# Nanobody substitutions at the surface of a DUF952 protein

The target is a eukaryotic DUF952 domain-containing protein, and the sequence used may represent just one domain of it. Its binding site combines aromatic and aliphatic side chains with polar residues and accessible loop backbone.

Target sequence: MVFPTVSGEDAGRWAPTGLGDGTHAHSVPKRVFKLAIQEEVTAFNKSGKIESSLDATDGFIHLSDNVSARVVAKLFFTKATDLRLIELDAQKFEGPIQWIIGKMGDAQPDRKVLDRAKTTIHFLRSDGCVHVYGGVSTKWIVREEAVPLGADGVHIFPEWLDAM

Starting nanobody (VHH, 118 residues): QVQLVETGGGLVQAGGSLRLSCATSGFLAYVTSRGWYRQAPGKERELVASIRVNGKTEYADSVKGRFTISRDNAKNTISLEMNSLKPDDTAVYYCNIRQGVYDTIDNWGQGTQVTVSS

The predicted pose of the binder on its target:
């Protein structure tokens, strides 16, 4: 499965999986997700940036594909009563964009690799983890919804997440 | 979940060296730190060394200059190089991975014995 990714400036386009590369077909998610508590969402809207305290400490933005978002909520947000799900359009992140398909345990891209693009998206495909270097603007939010904690202690995700 | 397996423990004379290794696998999302802890008989488990995802390290005062933590991402391993070992370093050494910020999960290995003879 292939998701062509194109990022362009007036003079041209750069894409690791687009027409310029041509050597590999890779499946990448067009939509990526941030889980956050309400306080964090409020801070994102004030700053214009999708960046939590953990993201700032780690030097990249922690995002999820549609499958891993539920796992992240179950493991790391189990008590949250104010959980929010933010859907982002990864194709609109500030270009040039490069995608790096990786796996569990891969190192962060080094500075030389990061310097090749404005935005680097490191997709750890087996885990559904999406690590973004170069920042993520709130301008690219598609929608943002509550993920309420059910009476049984299981978060209730919007049905459209399953359809993706 | 996360699985951690320690190797490299053993008996060594004071002044000697050992290298501990921890193989890691499983769902490694939202890892905030990787580290080594130790517990001597009758004592509480204490931090020995940790390394964050951004490469920053922390060491217990008692091991600074003698121990080095490192990470090999290609092999999913965490290592502890222990030099100039002292009898007081005798303990069971545990590998740890901490995940999450809002809710945190500490994952522990089964431990490996290090014994330093005088």
């Amino acid at each position: 499965m292939v998701f062509p990714t194109v990022s362009g400036e007036d003079a041209g386009r750069w894409a690791p999986t687009g027409l310029g590369d041509g050597t590999h077909a890779h499946s990448v998610p067009k939509r990526v997700f941030k889980l956050a508590i309400q306080e964090e969402v409020t801070a994102f809207n004030k700053s214009g940036k999708i960046e939590s305290s953990l993201d700032a400490t780690d030097g990249f933005i922690h995002l999820s594909d549609n499958v891993s978002a539920r796992v992240v909520a179950k493991l790391f947000f189990t008590k949250a009563t104010d959980l929010r799900l933010i859907e982002l359009d990864a194709q609109k992140f500030e270009g040039p964009i490069q995608w790096i398909i990786g796996k569990m345990g891969d190192a962060q891209p080094d500075r030389k690799v990061l310097d090749r693009a404005k935005t680097t998206i490191h997709f750890l495909r087996s885990d559904g983890c999406v690590h973004v270097y170069g920042g993520v603007s709130t301008k690219w939010i598609v929608r943002e919804e509550a993920v309420p904690l059910g009476a049984d202690g299981v978060h209730i995700f919007p049905e459209w997440l399953d359809a993706m | 979940q996360v699985q951690l397996v320690e190797t490299g423990g053993g008996l060594v004379q004071a002044g000697g060296s050992l290298r501990l290794s921890c193989a890691t696998s499983g769902f490694l999302a939202y890892v905030t730190s990787r580290g080594w802890y130790r517990q001597a008989p009758g004592k509480e488990r204490e931090l020995v060394a940790s390394i964050r995802v951004n490469g920053k390290t922390e060491y217990a005062d008692s091991v600074k200059g003698r121990f080095t933590i490192s990470r090999d991402n290609a092999k999913n391993t965490i290592s502890l190089e222990m030099n100039s070992l002292k009898p007081d370093d005798t303990a069971v050494y545990y590998c740890n991975i901490r995940q999450g910020v809002y809710d945190t999960i500490d994952n522990w290995g089964q431990g490996t014995q290090v014994t330093v003879s005088s």

All structures and binding effects described here were computed, not measured. Residues are numbered sequentially along each chain, without an antibody numbering scheme.

In the starting model, the binder's CDR1 lay against target residues including Val71, Leu75, Phe76 and Met104. CDR2 met target Thr57, Asp58 and Phe60, while CDR3 followed the target from Leu75 to Lys79. Each mutant was made from the baseline, the best design up to that point, and compared with it. All substitutions were in the binder.

## Phe27Ser + Tyr102Arg

Predicted affinity fell with Phe27Ser + Tyr102Arg. Binder Phe27 had rested against target Val71, Leu75 and Asp127, and binder Tyr102 against target Ile37 and Phe77. The mutant could not be placed reliably, but trading both rings for polar side chains probably cost hydrophobic packing.

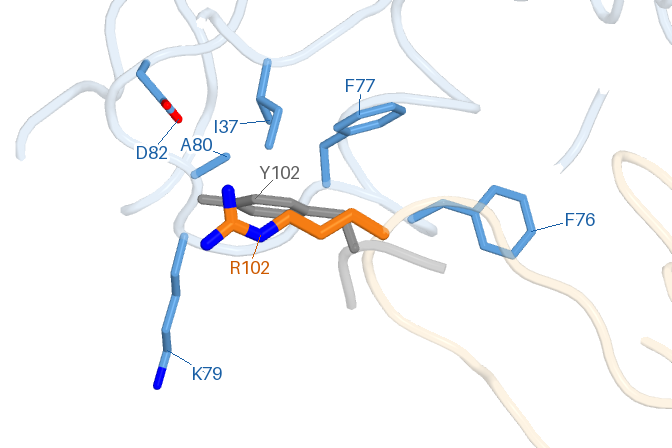
Tyr102Arg near target Ile37 and Phe77, with the old side chain in gray, the new one in orange and target residues in blue. In every panel, a dashed line is a polar contact in that particular model; the text counts only contacts that most of the models share.

## Arg52Gln + Ile105Leu

Arg52Gln + Ile105Leu was predicted to diminish binding. Binder Arg52 had formed a salt bridge with target Asp58, and binder Ile105 had touched target Leu75 and Phe76. Neither replacement held a consistent contact. The nanobody also shifted, separating its Leu28 from target Met104 and its Val53 from target Phe60.

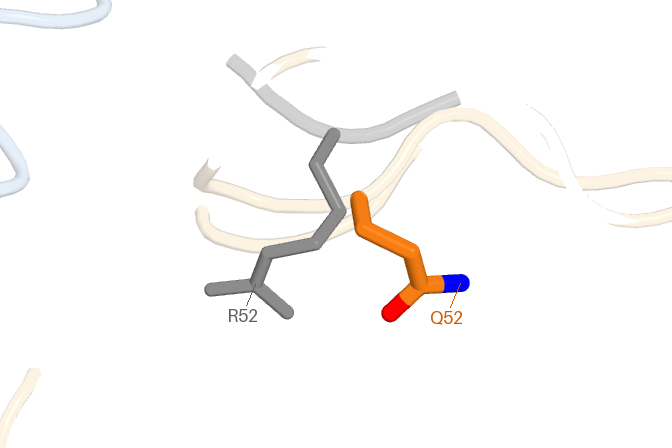
Arg52Gln, with the old binder superimposed on the new pose and no target residue close enough to draw.

## Leu28Ile + Gln99Arg + Val101Gly

Predicted binding was much weaker with Leu28Ile + Gln99Arg + Val101Gly. The original residues had contacted target Met104, Phe76 and Leu54, respectively. No dependable pose emerged, so the effects of altered branching, added charge and a more flexible CDR3 could not be separated.

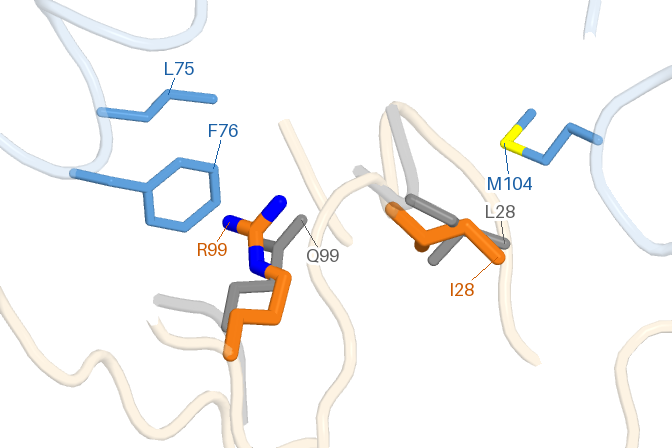
Leu28Ile and Gln99Arg with target Leu75, Phe76 and Met104.

## Thr32His + Asp103Asn

Predicted affinity rose with Thr32His + Asp103Asn, and this mutant became the baseline. Binder His32 touched target Leu54, as threonine had. Binder Asp103 had hydrogen-bonded to the backbone of target Phe76, Thr78 and Lys79, whereas Asn103 bonded to that of Leu75, Phe77 and Thr78. An amide can donate hydrogen bonds as well as accept them, which may suit this stretch better than a carboxylate, although neither substitution was tested alone.

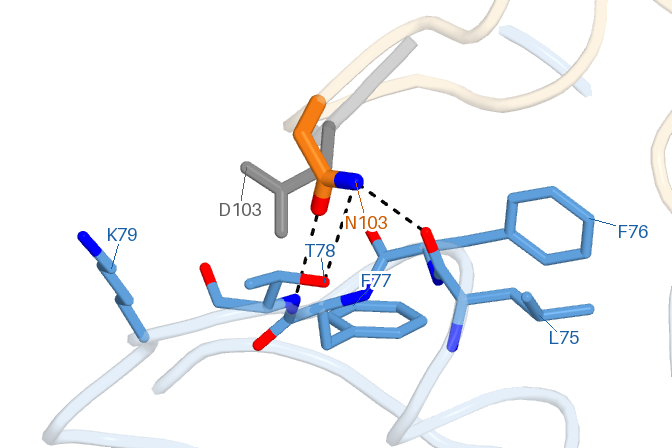
Asp103Asn beside the target segment from Leu75 to Lys79.

## Gly26Pro + Tyr30His

With Gly26Pro + Tyr30His, predicted affinity fell sharply. Binder Gly26 had only grazed target Met104, but binder Tyr30 had nestled among target His62, Val72 and Phe76. The mutant's placement was uncertain. The smaller, more polar histidine may have filled that space poorly, or proline may have distorted CDR1.

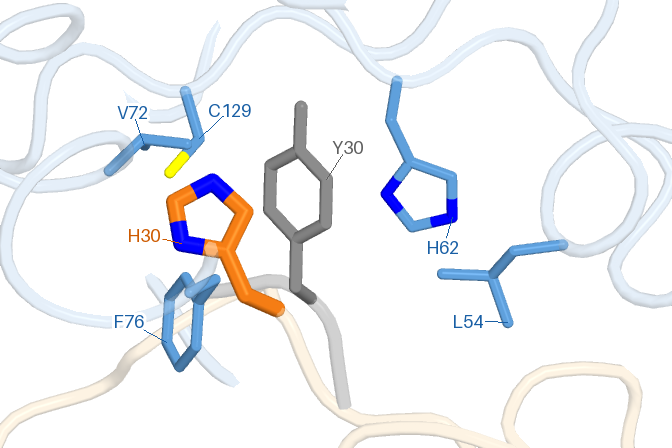
Tyr30His superimposed on the earlier pose, among target Leu54, His62, Val72 and Phe76.

## His32Ile + Ile105Val

His32Ile + Ile105Val was predicted to boost binding, and both substitutions joined Asn103 in the baseline. Binder Ile32 scarcely reached target Leu54, which histidine had packed against. The shorter Val105 kept target Phe76 but gave up Leu75, and binder Val53 lost a backbone hydrogen bond to target Gln108. These reduced contacts did not explain the gain.

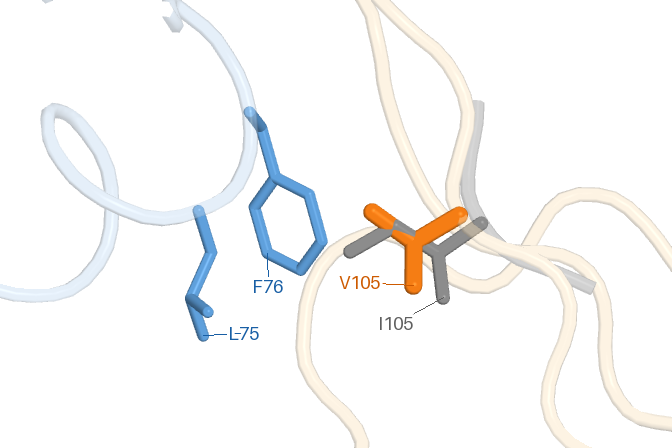
Ile105Val next to target Leu75 and Phe76.

## Asn54Arg + Asn103Leu

Asn54Arg + Asn103Leu gave weaker predicted binding. Binder Arg54 preserved the hydrogen bond to the backbone of target Thr57 and added packing against Asp58 and Gly59. Binder Leu103 kept a main-chain bond to target Phe76, but its nonpolar side chain could not replace asparagine's bonds to Leu75, Phe77 and Thr78. That loss plausibly outweighed the new packing.

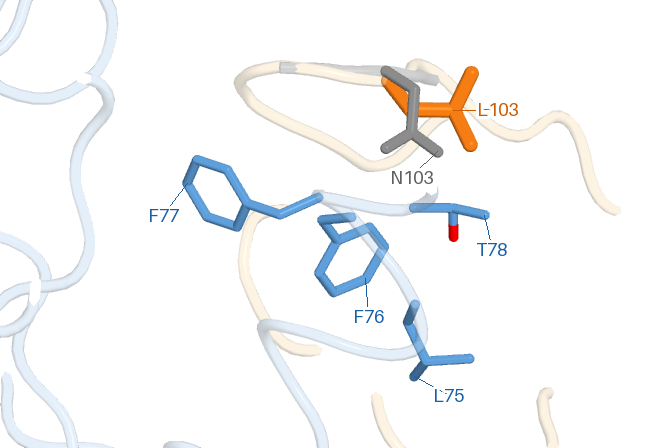
Asn103Leu alongside target Leu75, Phe76, Phe77 and Thr78.

## Asn54Arg + Gly100Leu

Predicted affinity fell steeply for Asn54Arg + Gly100Leu. Binder Arg54 again bonded to target Thr57, while Leu100 merely brushed target Leu54, as glycine had. The pose moved, parting binder Val53 from target Phe60 and binder Asn73 from target Ala107. Glycine may have permitted a CDR3 shape that leucine could not adopt.

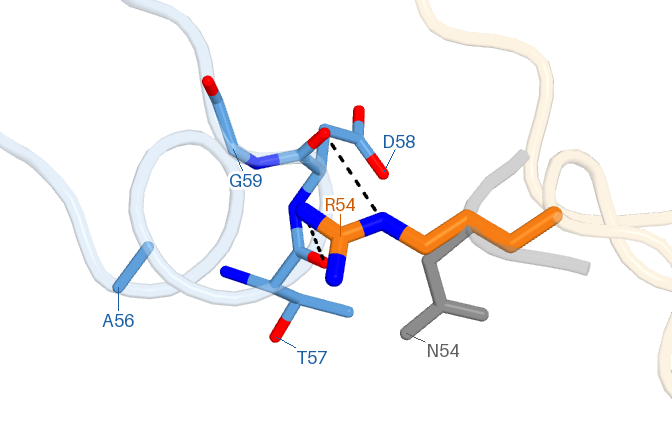
Asn54Arg near target Ala56, Thr57, Asp58 and Gly59.

## Phe27His + Leu28Met + Asn103Ser

Phe27His + Leu28Met + Asn103Ser was predicted to diminish binding greatly. Binder Phe27 had contacted target Val71, Leu75, Asp127 and Cys129, and histidine retained only Asp127. Binder Met28 still met target Met104, and Ser103 kept several bonds to the target backbone, though not the one to Leu75. Lost hydrophobic packing at position 27 was a likely contributor.

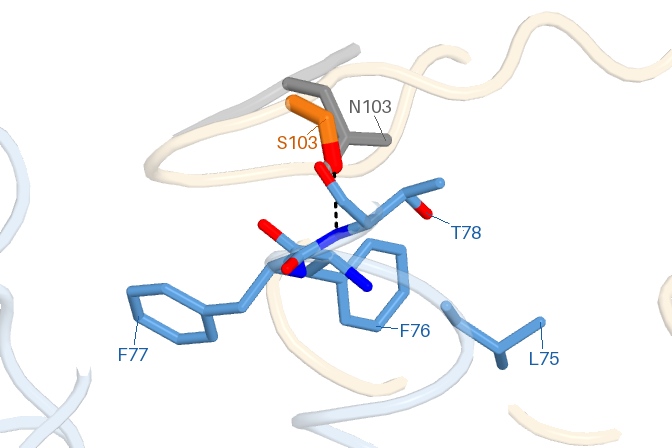
Asn103Ser with the target stretch from Leu75 to Thr78.

## Leu28Ile + Asn103Asp

Predicted binding was far weaker after Leu28Ile + Asn103Asp. Binder Ile28 stayed against target Met104, but restoring aspartate at 103 removed hydrogen bonds to the backbone of target Leu75 and Phe77. This fitted a preference for a side-chain donor there, although isoleucine's branching could also have carried a cost.

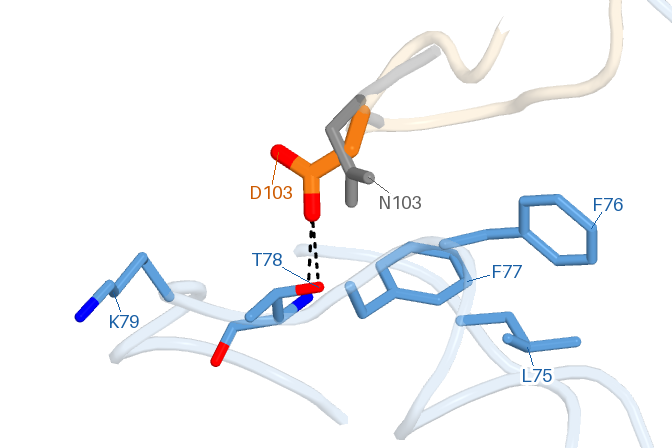
Asn103Asp beside target Leu75, Phe76, Phe77 and Thr78.

## Val53Leu + Asn103Phe

Val53Leu + Asn103Phe brought a large fall in predicted affinity. Binder Val53 had sat against target Asp58, Phe60 and Gln108, and Asn103 had bonded along the target backbone. The mutant had no trustworthy pose. Phenylalanine cannot supply the amide's hydrogen bonds, and either larger side chain may have crowded the interface.

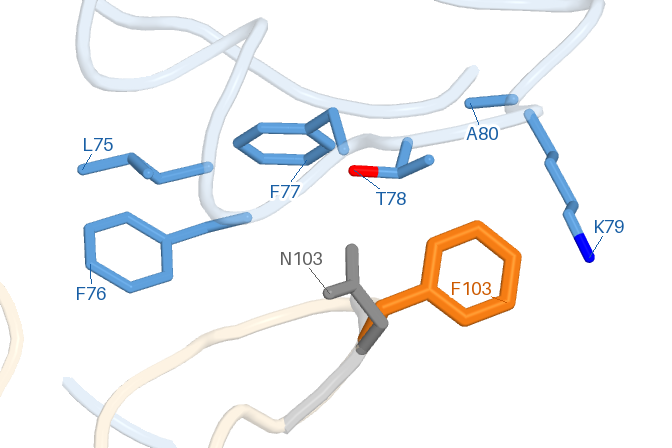
Asn103Phe near the target segment from Leu75 to Ala80.

## Val53Ile + Gly100Leu + Val105Ala

For Val53Ile + Gly100Leu + Val105Ala, predicted binding was much weaker. The new contacts could not be assigned with confidence. Alanine may have been too short to reach target Phe76 as binder Val105 had, and isoleucine added bulk near target Phe60. Gly100Leu had now accompanied two large losses, making it a reasonable suspect.

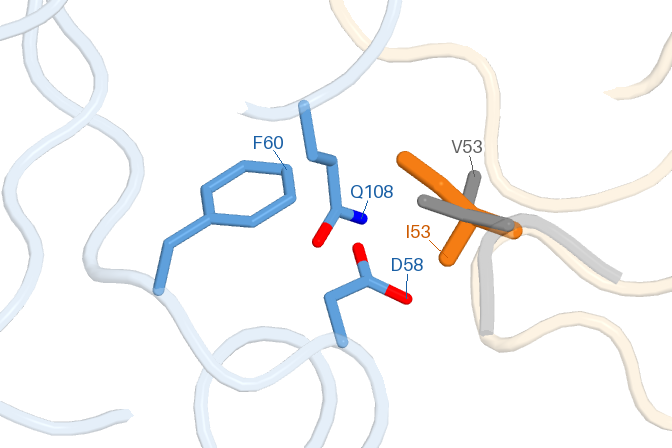
Val53Ile superimposed on the earlier pose, with target Asp58, Phe60 and Gln108.

## Phe27Trp + Tyr102Arg

Predicted affinity fell with Phe27Trp + Tyr102Arg. Binder Trp27 lost target Cys129 but gained Val72, Phe76 and a hydrogen bond to the Asp127 backbone. Binder Arg102 kept target Ile37 and Phe77 while losing Ala80. The larger ring's extra contacts were not enough, perhaps because it fitted awkwardly or because arginine put a charge against a nonpolar surface.

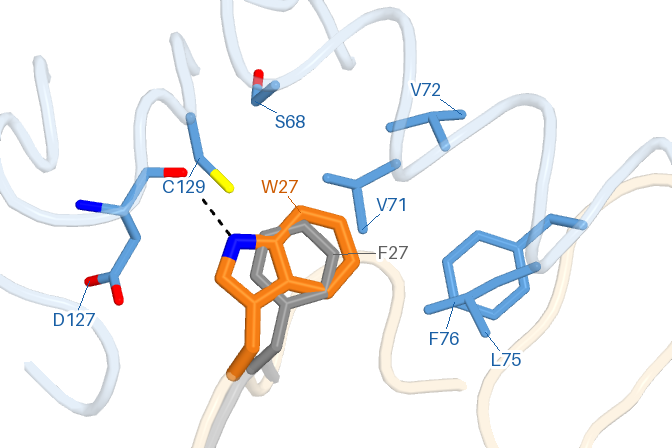
Phe27Trp among target Val71, Val72, Leu75, Phe76, Asp127 and Cys129.

## Leu28Phe + Arg52Ser + Tyr102Glu

Leu28Phe + Arg52Ser + Tyr102Glu was predicted to diminish binding severely. Binder Phe28 maintained contact with target Met104, and Ser52 gave up only a glancing touch on target Thr57. Binder Glu102 lost target Ala80 and placed a carboxylate against Ile37 and Phe77. The cost of stripping water from that charge may explain part of the decline.

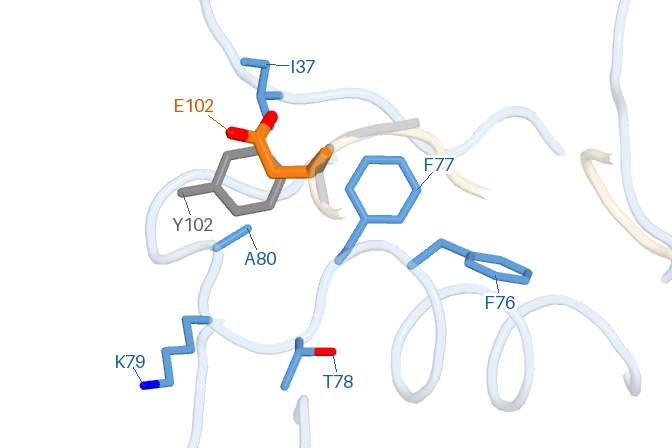
Tyr102Glu facing target Ile37, Phe77 and Ala80.

## Phe27Leu + Leu28Tyr

Phe27Leu + Leu28Tyr left predicted binding far weaker. No convincing arrangement of the complex was found. Leucine is hydrophobic but may not have spanned target Val71, Leu75 and Cys129 as the ring had, while tyrosine may have been too bulky beside target Met104.

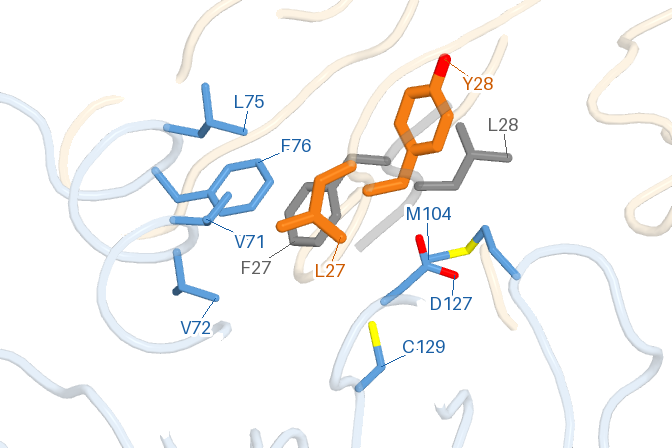
Phe27Leu and Leu28Tyr with target Val71, Leu75, Met104 and Cys129.

## Phe27Lys + Gly100Glu

Predicted affinity fell heavily with Phe27Lys + Gly100Glu. Binder Phe27 had occupied a mostly hydrophobic patch, and Gly100 had lightly touched target Leu54 and Phe76. The mutant's pose was unresolved, but both substitutions introduced charge where the target probably offered little compensation.

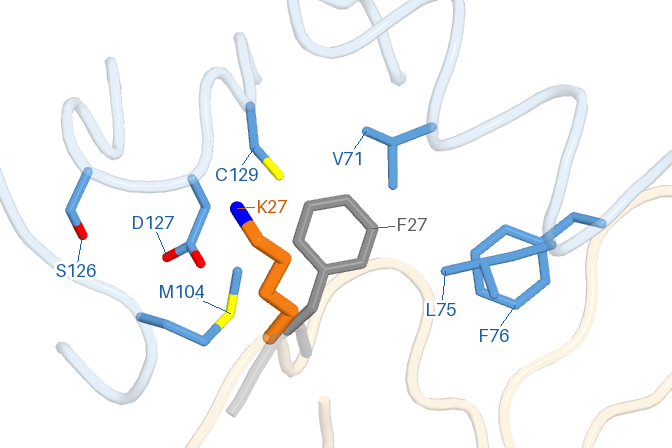
Phe27Lys near target Val71, Leu75, Asp127 and Cys129.

## Leu28Ile + Val101Gly + Asn103Asp

With Leu28Ile + Val101Gly + Asn103Asp, predicted binding was much weaker. Binder Ile28 still reached target Met104, but Gly101 lost valine's packing against target Phe77. Binder Asp103 again lacked the bonds to target Leu75 and Phe77. Leu28Ile + Asn103Asp had already caused a large loss, so glycine's share was unclear.

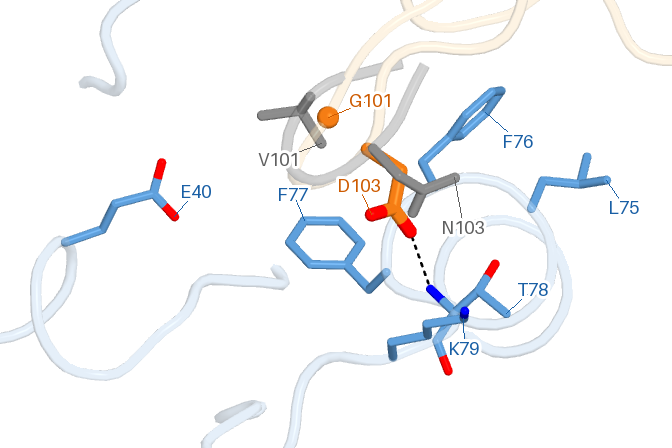
Asn103Asp and Val101Gly with target Leu75, Phe76, Phe77 and Thr78.

## Arg52Thr + Glu58Lys + Val101Pro

Predicted affinity rose with Arg52Thr + Glu58Lys + Val101Pro, and all three were carried forward. Binder Pro101 lay against both target Phe76 and Phe77, where valine had met only Phe77. Binder Arg52 had barely reached the target, and neither Thr52 nor Lys58 made a lasting contact.

Binder Phe27 gained packing against target Val72, and Asn103 against target Phe77. However, Asn103 lost its hydrogen bonds to target Leu75 and Phe77, and binder Tyr102 lost its main-chain bond to target Phe76. Proline may have helped by covering both rings and stiffening CDR3, but its effect was not isolated.

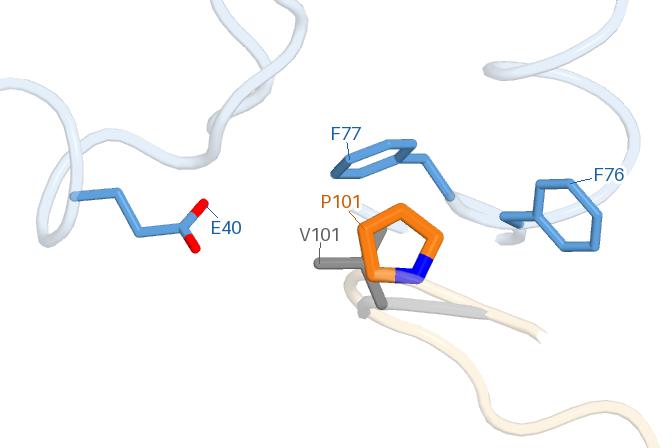
Val101Pro beside target Glu40, Phe76 and Phe77.

## Thr32Ile + Arg52Thr + Glu58Lys + Val101Pro + Asp103Asn + Ile105Val

The best design overall differed from the start by these six substitutions. Its predicted binding was far stronger than that of the starting nanobody, and its interface was modelled with confidence.

Final sequence: QVQLVETGGGLVQAGGSLRLSCATSGFLAYVISRGWYRQAPGKERELVASITVNGKTKYADSVKGRFTISRDNAKNTISLEMNSLKPDDTAVYYCNIRQGPYNTVDNWGQGTQVTVSS

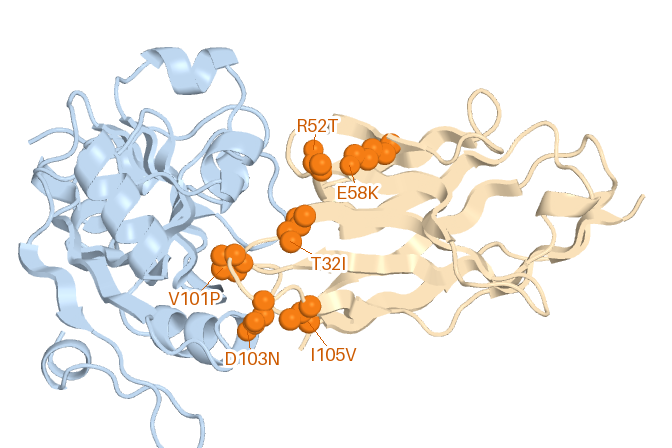
The whole final complex, with the target in pale blue, the binder in pale orange and side chains that differ from the start as orange spheres.

## What this target wants from a binder

The predictions favored hydrophobic coverage of target Phe76 and its neighbors. In the final model, binder Phe27, Tyr30, Gln99, Pro101, Asn103 and Val105 all touched that ring. Because every mutant combined substitutions, the preferences at single positions remain inferences.

In the binder's CDR1, the favored residues were Phe27 against target Val71, Val72 and Leu75, Tyr30 against target His62 and Phe76, and Leu28 against target Met104. In CDR2, compact Val53 met target Phe60 and polar Asn54 bonded to the backbone of target Thr57, while Arg52 proved dispensable.

In CDR3, the predictions favored glycine at 100, proline at 101, tyrosine at 102 against target Ile37, Phe77 and Ala80, and a small branched hydrophobe at 105. Position 103 did best with asparagine, a neutral amide able to hydrogen-bond to the target backbone around Thr78.

The predictions argued against charge at binder positions 27, 100 and 102, against enlarging Val53 or Gly100, and against aspartate or bulky nonpolar side chains at 103. Every mutant that replaced Phe27 or Leu28 had weaker predicted binding, even when the replacement was chemically similar.